# Editing a minibinder against a VapC family toxin

The starting design is a 94-residue minibinder that lies with its first two helices against a largely helical face of its target, a VapC family toxin from a type II toxin-antitoxin system of an unclassified Azospirillum.

Target sequence: MTCVIDASVALKWFVDEEGSLRARSLVASGMDLIAPDLVVAEVCNAAWRLVRVNVLPEGEEVRIANRIGLAFSRLWPLDGLAPLAVSMARELGHPIYDCFYLALAEREMCRVATADLRFIERVAGSPWQDRIVHLEAFPA

Starting design: RRRRRFYSSASLKELQSLVDLFEERFEEAVRLLREIGGTEESRRRRRRRLLRYFIIFSTFVEALEDDDDDDDDDIVALRRRARRLLEEMAREAR

Computed backbone of the complex, before any changes:
């Protein structure tokens, strides 16, 4: 069974915040965890910002950068996803970055796990509404 | 500077359940890795799964050990158990 993990969930593997235990339990769920390789850039940027505002200690962004790619069963190139992601962004009126995750879930016939309620709300009522699920819907 | 405590809203039972889950998955992963007759692709996938467990569990252990609650015998025991499991994972992931 396969699940696409977006950056909001993947960050919880490395940064202690609400949902971190549940995000970690996904790793041990037995599912194949996949993402567009964009997830690496988004998580690294989030970690860098958290260091800048003193939420994370200096150096932690480097440790996360070394580990993030290894946490996935597979990372997929953006190039193959871009046409579908653009089509979704156009239909949803939603930023393209999130639509890469949704495009991968559509192609792999699975769901995106996300902690971003706005992303879920934007996809609701669309042809892809069943391709996204909140992290809290998974067992702890 | 005040740290956000990793398990301040999590019960001991929830923390123990996470360790139990990773231990079960690790033991299954090792058993599957040692199976005879798998394809090369299948063996690579199994090794990558083991590495994934090690990486993510290590972040949990680091967070658990970063907590200053040394007076709770149950938390101290959990840290010790989790560290031992992480060391086993590291040996198998080499």
């Amino acid at each position: 069974m396969t699940c696409v993990i977006d950056a909001s969930v993947a960050l919880k593997w490395f940064v202690d915040e609400e949902g971190s235990l549940r995000a970690r339990s996904l790793v041990a769920s037995g599912m194949d965890l996949i993402a567009p390789d964009l997830v690496v850039a988004e998580v690294c940027n989030a970690a860098w910002r958290l260091v800048r505002v003193n939420v994370l200690p200096e150096g932690e962004e480097v440790r996360i950068a070394n580990r993030i790619g290894l946490a996935f069963s597979r990372l997929w190139p953006l190039d193959g996803l871009a046409p579908l992601a653009v089509s979704m962004a156009r239909e949803l009126g939603h930023p393209i970055y999130d639509c890469f995750y949704l495009a991968l879930a559509e192609r792999e016939m699975c769901r995106v796990a996300t902690a971003d309620l706005r992303f879920i709300e934007r996809v609701a009522g669309s042809p892809w509404q069943d391709r996204i699920v909140h992290l809290e819907a998974f067992p702890a | 500077r005040r740290r956000r405590r990793f398990y301040s809203s999590a019960s001991l039972k929830e923390l123990q359940s996470l360790v139990d889950l990773f231990e079960e998955r690790f033991e299954e992963a090792v058993r599957l890795l040692r199976e005879i007759g798998g394809t090369e692709e299948s063996r690579r996938r199994r090794r990558r799964r083991l590495l994934r467990y090690f990486i993510i569990f290590s972040t949990f252990v680091e967070a658990l050990e970063d907590d200053d609650d040394d007076d709770d015998d149950d938390i101290v025991a959990l840290r010790r158990r989790a560290r031992r499991l992480l060391e086993e994972m590291a040996r198998e992931a080499r």

From helix 1, the binder's Leu15, Leu18 and Phe22 cover the target's Leu21, Arg24, Ser25, Val27 and Ala28. From helix 2, Ile56 rests against the target's Trp13, Arg24, Val27 and Ala71, while Thr59 hydrogen-bonds to the target's Arg24 and Trp13 backbone. The binder's Glu62 forms salt bridges with the target's Arg63 and Arg67.

All structures, and all judgments of whether binding rises, falls or holds, are computed rather than measured. Each mutant is made from and compared with the reference, the best design so far. Edits always refer to binder positions.

## Y53A

The predicted effect of Y53A is weaker binding. The binder's Tyr53, on helix 2, lies against the target's Val27, which alanine only grazes. The ring probably supplies useful nonpolar cover that a methyl group cannot. The starting design remains the reference.

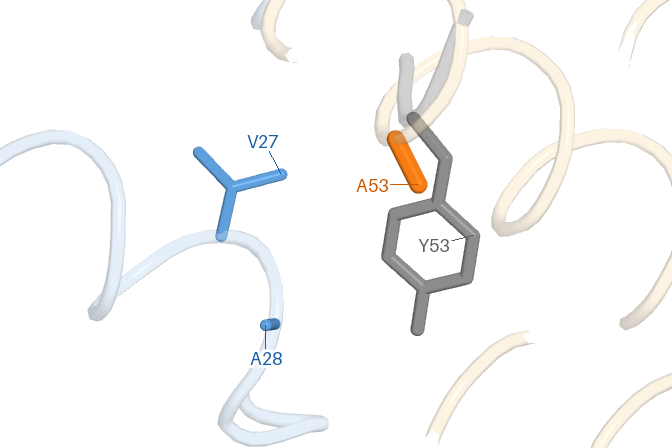
Y53A beside the target's Val27 and Ala28, with the old side chain gray, the new one orange and target residues blue. These views use one predicted model apiece and draw its polar contacts as dashes; the text follows the consensus of the predictions, so the two can differ.

## F6M/F22L/I56E/E62R

Due to F6M/F22L/I56E/E62R, the interaction is predicted to be severely undermined. The mutant has no reliable docked position and is dropped. I56E puts a charge where the binder met the target's Trp13, Val27 and Ala71, and E62R turns an acid paired with the target's Arg63 and Arg67 into a like charge. Either could be costly, but neither is tested alone.

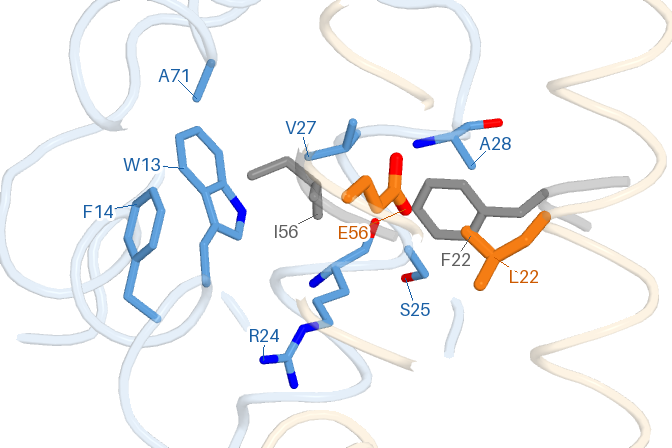
I56E and F22L, overlaid on the reference pose, near the target's Trp13, Arg24, Val27 and Ala28.

## R4M/L18E/L51F/R52K

Binding by the R4M/L18E/L51F/R52K mutant is predicted to trail the reference by far, and it is discarded. Its placement is too uncertain to read new contacts. L18E replaces a nonpolar side chain lying on the target's Arg24 and Ser25, and L51F adds bulk near the target's Leu70. Burying an acid may hurt, though the edits cannot be separated.

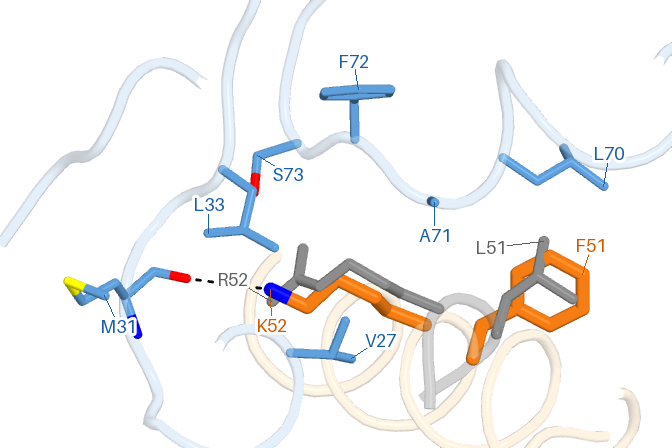
R52K and L51F near the target's Val27, Leu70, Ala71, Phe72 and Ser73.

## R52A

The predicted effect of R52A is stronger binding. The binder's Arg52, on helix 2, reaches the target's Val27, Ala71 and Phe72 and hydrogen-bonds to Ser73. Alanine keeps only Ala71, but the binder's Leu51 now settles against the target's Leu70. A small side chain may let the helix seat better, outweighing the lost hydrogen bond. This mutant becomes the reference.

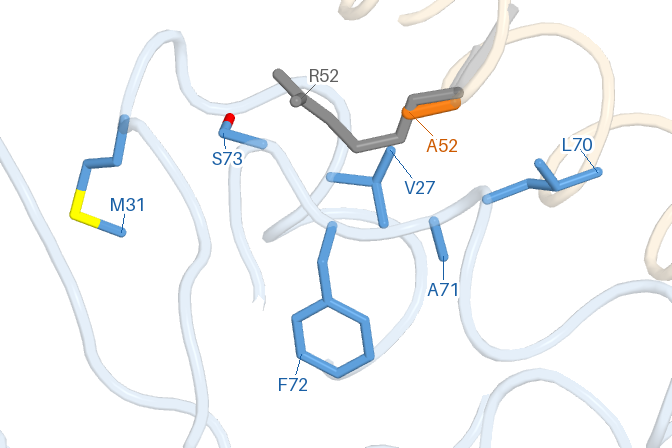
R52A among the target's Val27, Leu70, Ala71, Phe72 and Ser73.

## F6Y

With F6Y, the interaction is expected to be undisturbed. In the binder's N-terminal loop, Phe6 touches the target's Asp16 and Leu21. Tyrosine keeps both, reaches Ser20 and hydrogen-bonds to Arg24. The new bond brings no evident gain, perhaps because it only replaces bonds to water. The reference stays.

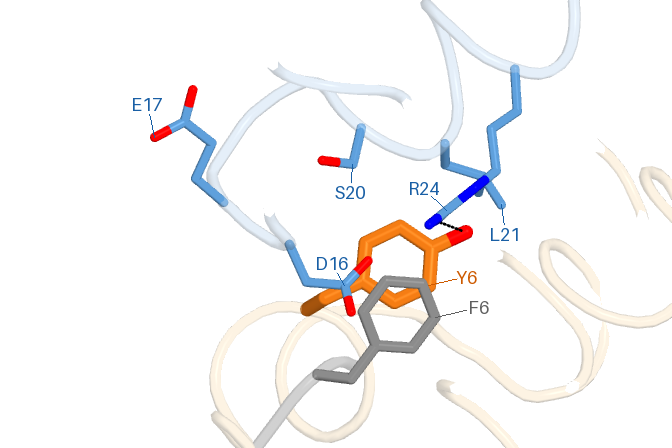
F6Y near the target's Asp16, Ser20, Leu21 and Arg24.

## R5V/A10S/E14L/I55G

Modelled binding by the R5V/A10S/E14L/I55G mutant falls far below the reference. No dependable complex emerges, and the edits are dropped. The binder's Arg5, Ala10 and Glu14 have little contact to lose, whereas Ile55 lies against the target's Arg67 and Leu70. Glycine removes that side chain and can loosen helix 2, making I55G the main suspect, though an unproven one.

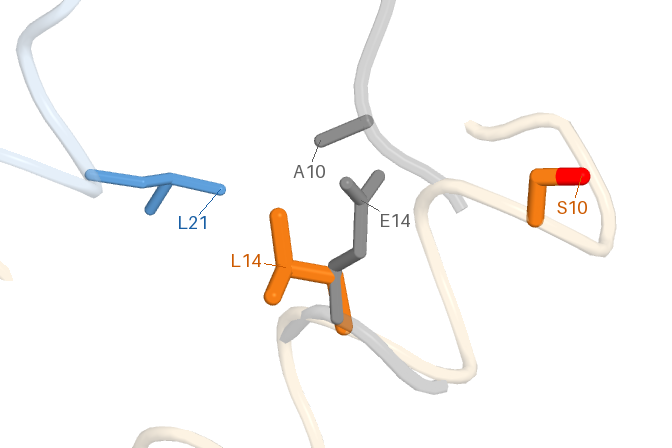
E14L and A10S, overlaid on the reference pose, near the target's Leu21.

## F6I/F22L/R48H/F60L

The expected effect of F6I/F22L/R48H/F60L is much weaker binding, with no trustworthy docking, so the reference holds. The edits remove the binder's Phe22 and Phe60 rings, which flank the target's Arg24. Histidine is also probably too short to replace Arg48 in hydrogen-bonding to the backbone of the target's Gly69 and Phe72. The losses may add up.

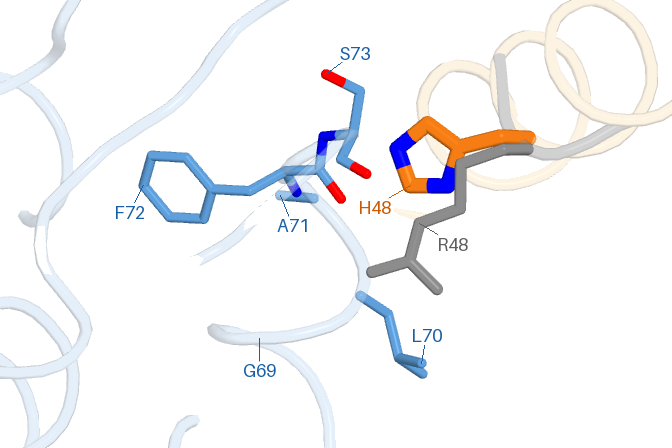
R48H beside the target's loop and helix residues Gly69 to Ser73.

## Y7E/L21A/R25Q/I56V

Due to Y7E/L21A/R25Q/I56V, the interaction is predicted to be reinforced. The binder's Glu7 meets the target's Glu18, where Tyr7 only brushed Asp16. On helix 1, Ala21 largely withdraws from the target's Ser25 and Ala28, and Gln25 still touches Ala28 without arginine's backbone hydrogen bond.

On helix 2, Val56 keeps the target's Trp13, Arg24 and Val27 but gives up Ala71, and the binder's Ile55 gains the target's Phe14. Smaller side chains may allow a closer fit, but no single edit can take the credit. All are carried forward as the new reference.

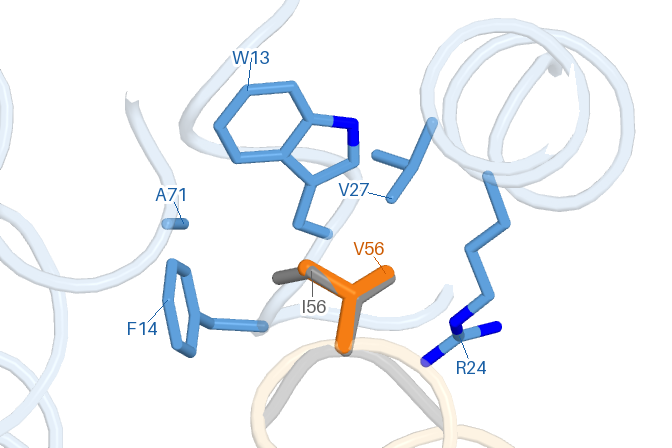
I56V among the target's Trp13, Phe14, Arg24, Val27 and Ala71.

## E14D/L18K/F22M/A63L

Binding by the E14D/L18K/F22M/A63L mutant is expected to lag far behind the reference. It finds no convincing position and is set aside. L18K brings a positive charge up to the target's Arg24, while F22M trades the ring over the target's Val27 and Ala28 for a flexible chain. Both are plausible causes, since the other edited positions hardly reach the target.

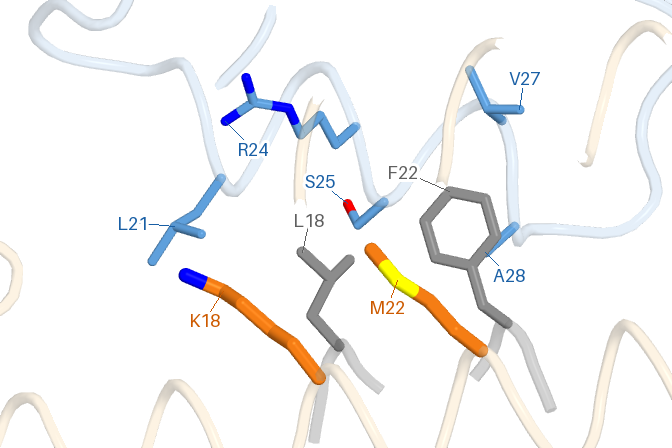
L18K and F22M, overlaid on the reference pose, near the target's Arg24, Ser25, Val27 and Ala28.

## R2V/F6L/F22L/Q25H

The computed effect of R2V/F6L/F22L/Q25H is a steep loss of binding. The mutant cannot be placed with confidence and is not kept. The binder again loses its Phe22 ring, this time along with Gln25, which shares the target's Ala28. The recurrence points toward Phe22, although the accompanying edits leave room for doubt.

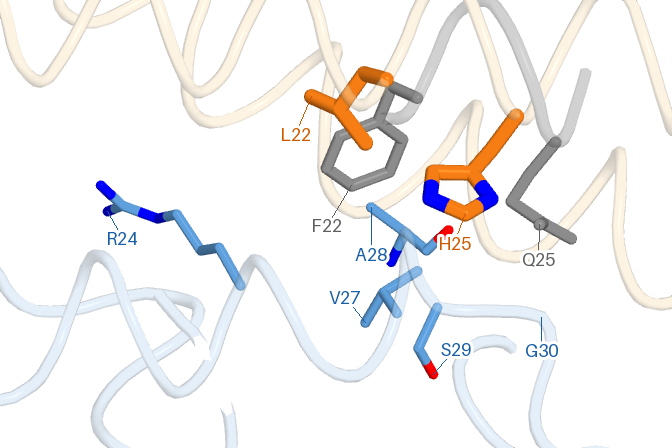
Q25H and F22L near the target's Arg24, Val27, Ala28 and Ser29.

## F6L

With F6L alone, the predicted interaction is essentially undisturbed. Leucine loses the target's Leu21 and only skims Asp16, so the ring at this loop position seems dispensable. F6L by itself is therefore unlikely to explain the previous result. The reference is unchanged.

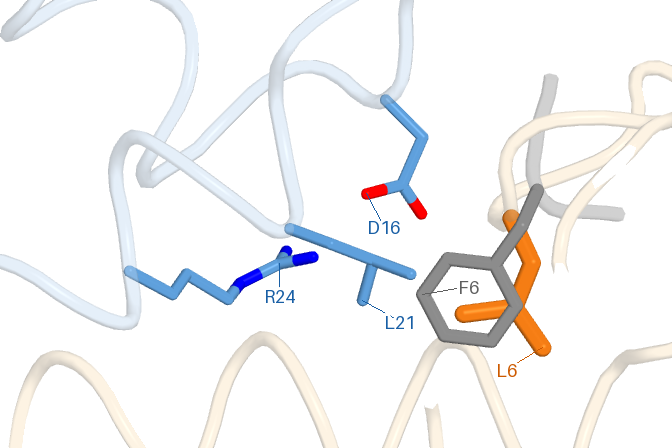
F6L near the target's Asp16, Leu21 and Arg24.

## R3S/R5K/F6Y/A52K

Computed binding by the R3S/R5K/F6Y/A52K mutant trails the reference, and it is dropped. The binder's Ser3 lacks the hydrogen bond Arg3 made to the target's Asp16 backbone, and Tyr6 drifts away. Lys52 adds contact with the target's Val27 and bonds to the Met31 backbone, but the binder's Arg49 loses its bond to the target's Gly30.

The target's Leu21 also exchanges the binder's Leu15 and Phe60 for Glu14 and Leu18. A long side chain at 52 may shift the binder, consistent with R52A, though the loop edits could contribute.

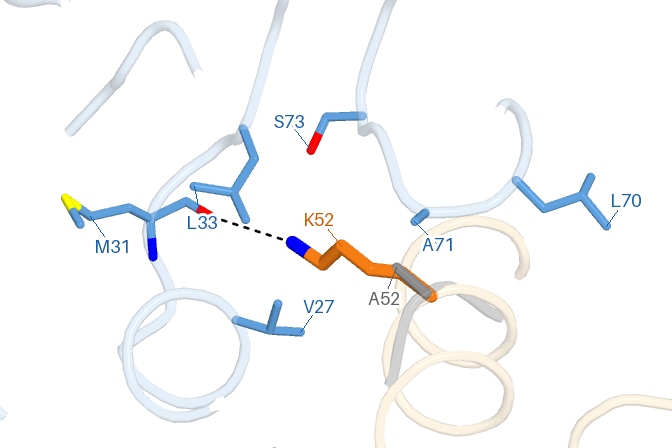
A52K near the target's Val27, Met31 and Ala71.

## S42E

The predicted effect of S42E is neither stronger nor weaker binding. Neither serine nor glutamate engages the target from this part of helix 2, so the added charge presumably has no partner. The edit is not kept.

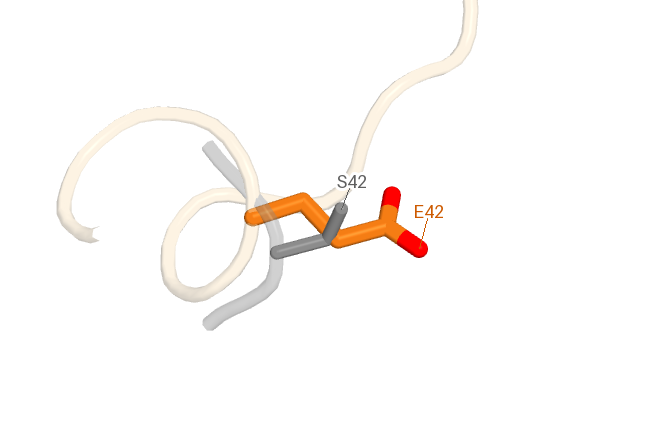
S42E, with no target residue close enough to draw.

## R3Y/L18S/R48A/Y53F

Due to R3Y/L18S/R48A/Y53F, the modelled interaction is badly undermined. The binder's Phe53 still covers the target's Val27, but Ser18 no longer reaches the target's Arg24 or Ser25. Tyr3 loses the bond to the target's Asp16 backbone, and Ala48 those to Gly69 and Phe72.

Although the binder's Phe6 gains a backbone bond to the target's Asp16, the unedited Thr59 loses its hydrogen bonds and Leu15 leaves the target's Leu21. Removing several anchors together seems to unsettle both helices. The reference stands.

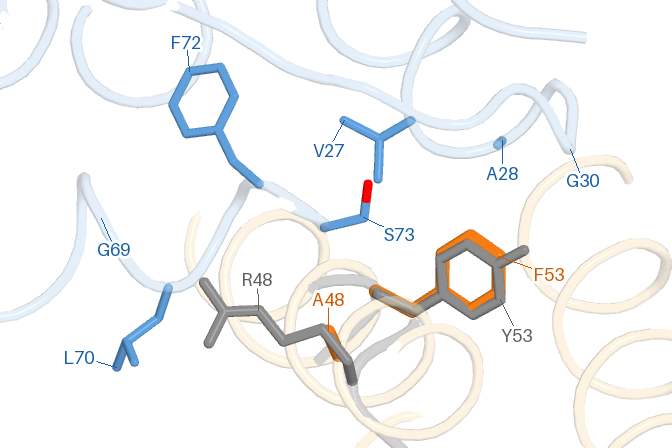
R48A and Y53F near the target's Val27, Gly69, Phe72 and Ser73.

## E27D

Binding by the E27D mutant is predicted to resemble that of the reference, which is retained. The edit shortens an acid on helix 1 that has no lasting contact with the target in either form.

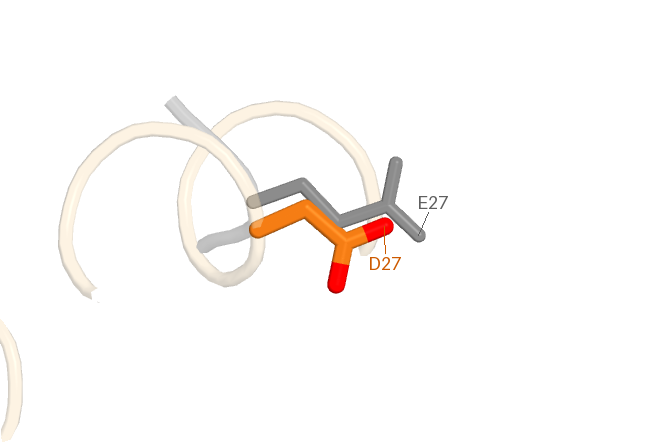
E27D, with no target residue within drawing range.

## A90K

The expected effect of A90K is little change in binding. The position lies on the binder's helix 3, and neither alanine nor lysine reaches the target. The edit is left behind.

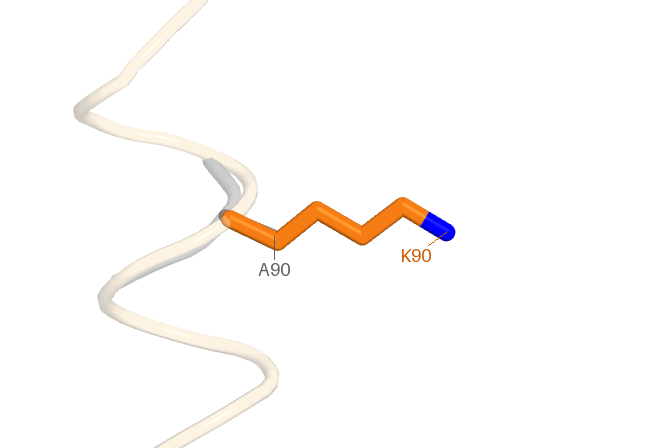
A90K, with no target residue near enough to show.

## F6Y/E7K/A21W/F60H

With F6Y/E7K/A21W/F60H, the interaction is expected to be greatly undermined, and no credible binding position remains. Tryptophan may crowd the space between the binder's Ala21 and the target's Ala28. Histidine makes position 60 more polar against the target's Leu21 and Arg24, and E7K reverses a charge beside the target's Glu18. F6Y was neutral alone earlier, but the others cannot be disentangled. The mutant is dropped.

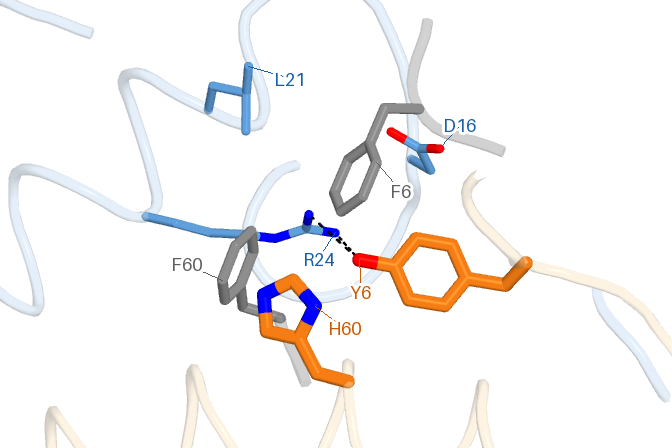
F60H and F6Y near the target's Asp16, Leu21 and Arg24.

## The final design

The best design carries Y7E/L21A/R25Q/R52A/I56V. It is predicted to bind far better than the start, with a confidently modelled interface.

Final sequence: RRRRRFESSASLKELQSLVDAFEEQFEEAVRLLREIGGTEESRRRRRRRLLAYFIVFSTFVEALEDDDDDDDDDIVALRRRARRLLEEMAREAR

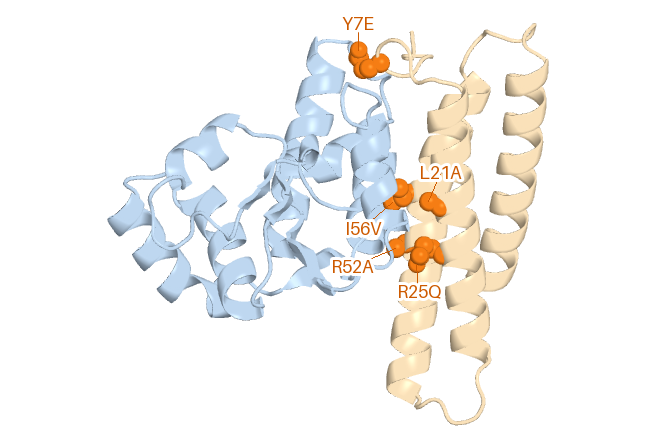
The whole final complex, with the target pale blue, the binder pale orange and side chains that differ from the start as orange spheres.

## What this target wants from a binder

The predictions favor nonpolar cover over the target's Trp13, Phe14, Leu21, Val27, Ala28 and Leu70 and along its Arg24. The binder supplies this with aliphatic Leu15, Leu18, Leu51, Ile55 and Val56, and aromatic Phe22, Tyr53 and Phe60. Single edits support a large side chain at 53 and a small one at 52, facing the target's Ala71. The smaller Ala21 and Val56 are favored only as part of a group.

Polar binder residues complete the modelled interface. Thr59 bonds to the target's Trp13 backbone and Arg24, while Arg3, Arg48 and Arg49 reach target backbone. Salt bridges join the binder's Arg49 to the target's Asp32 and its Glu62 to the target's Arg63. Binder positions 6, 27, 42 and 90 tolerate the single edits tried, without predicted gain.

The predictions argue against shrinking Tyr53 to alanine or placing a long basic residue at 52. With less certainty, since these edits came in groups, they disfavor charged or polar residues at 18 and 56, glycine at 55, bulk at 21, charge reversal at 62, and loss of Phe22, Arg48 or Phe60.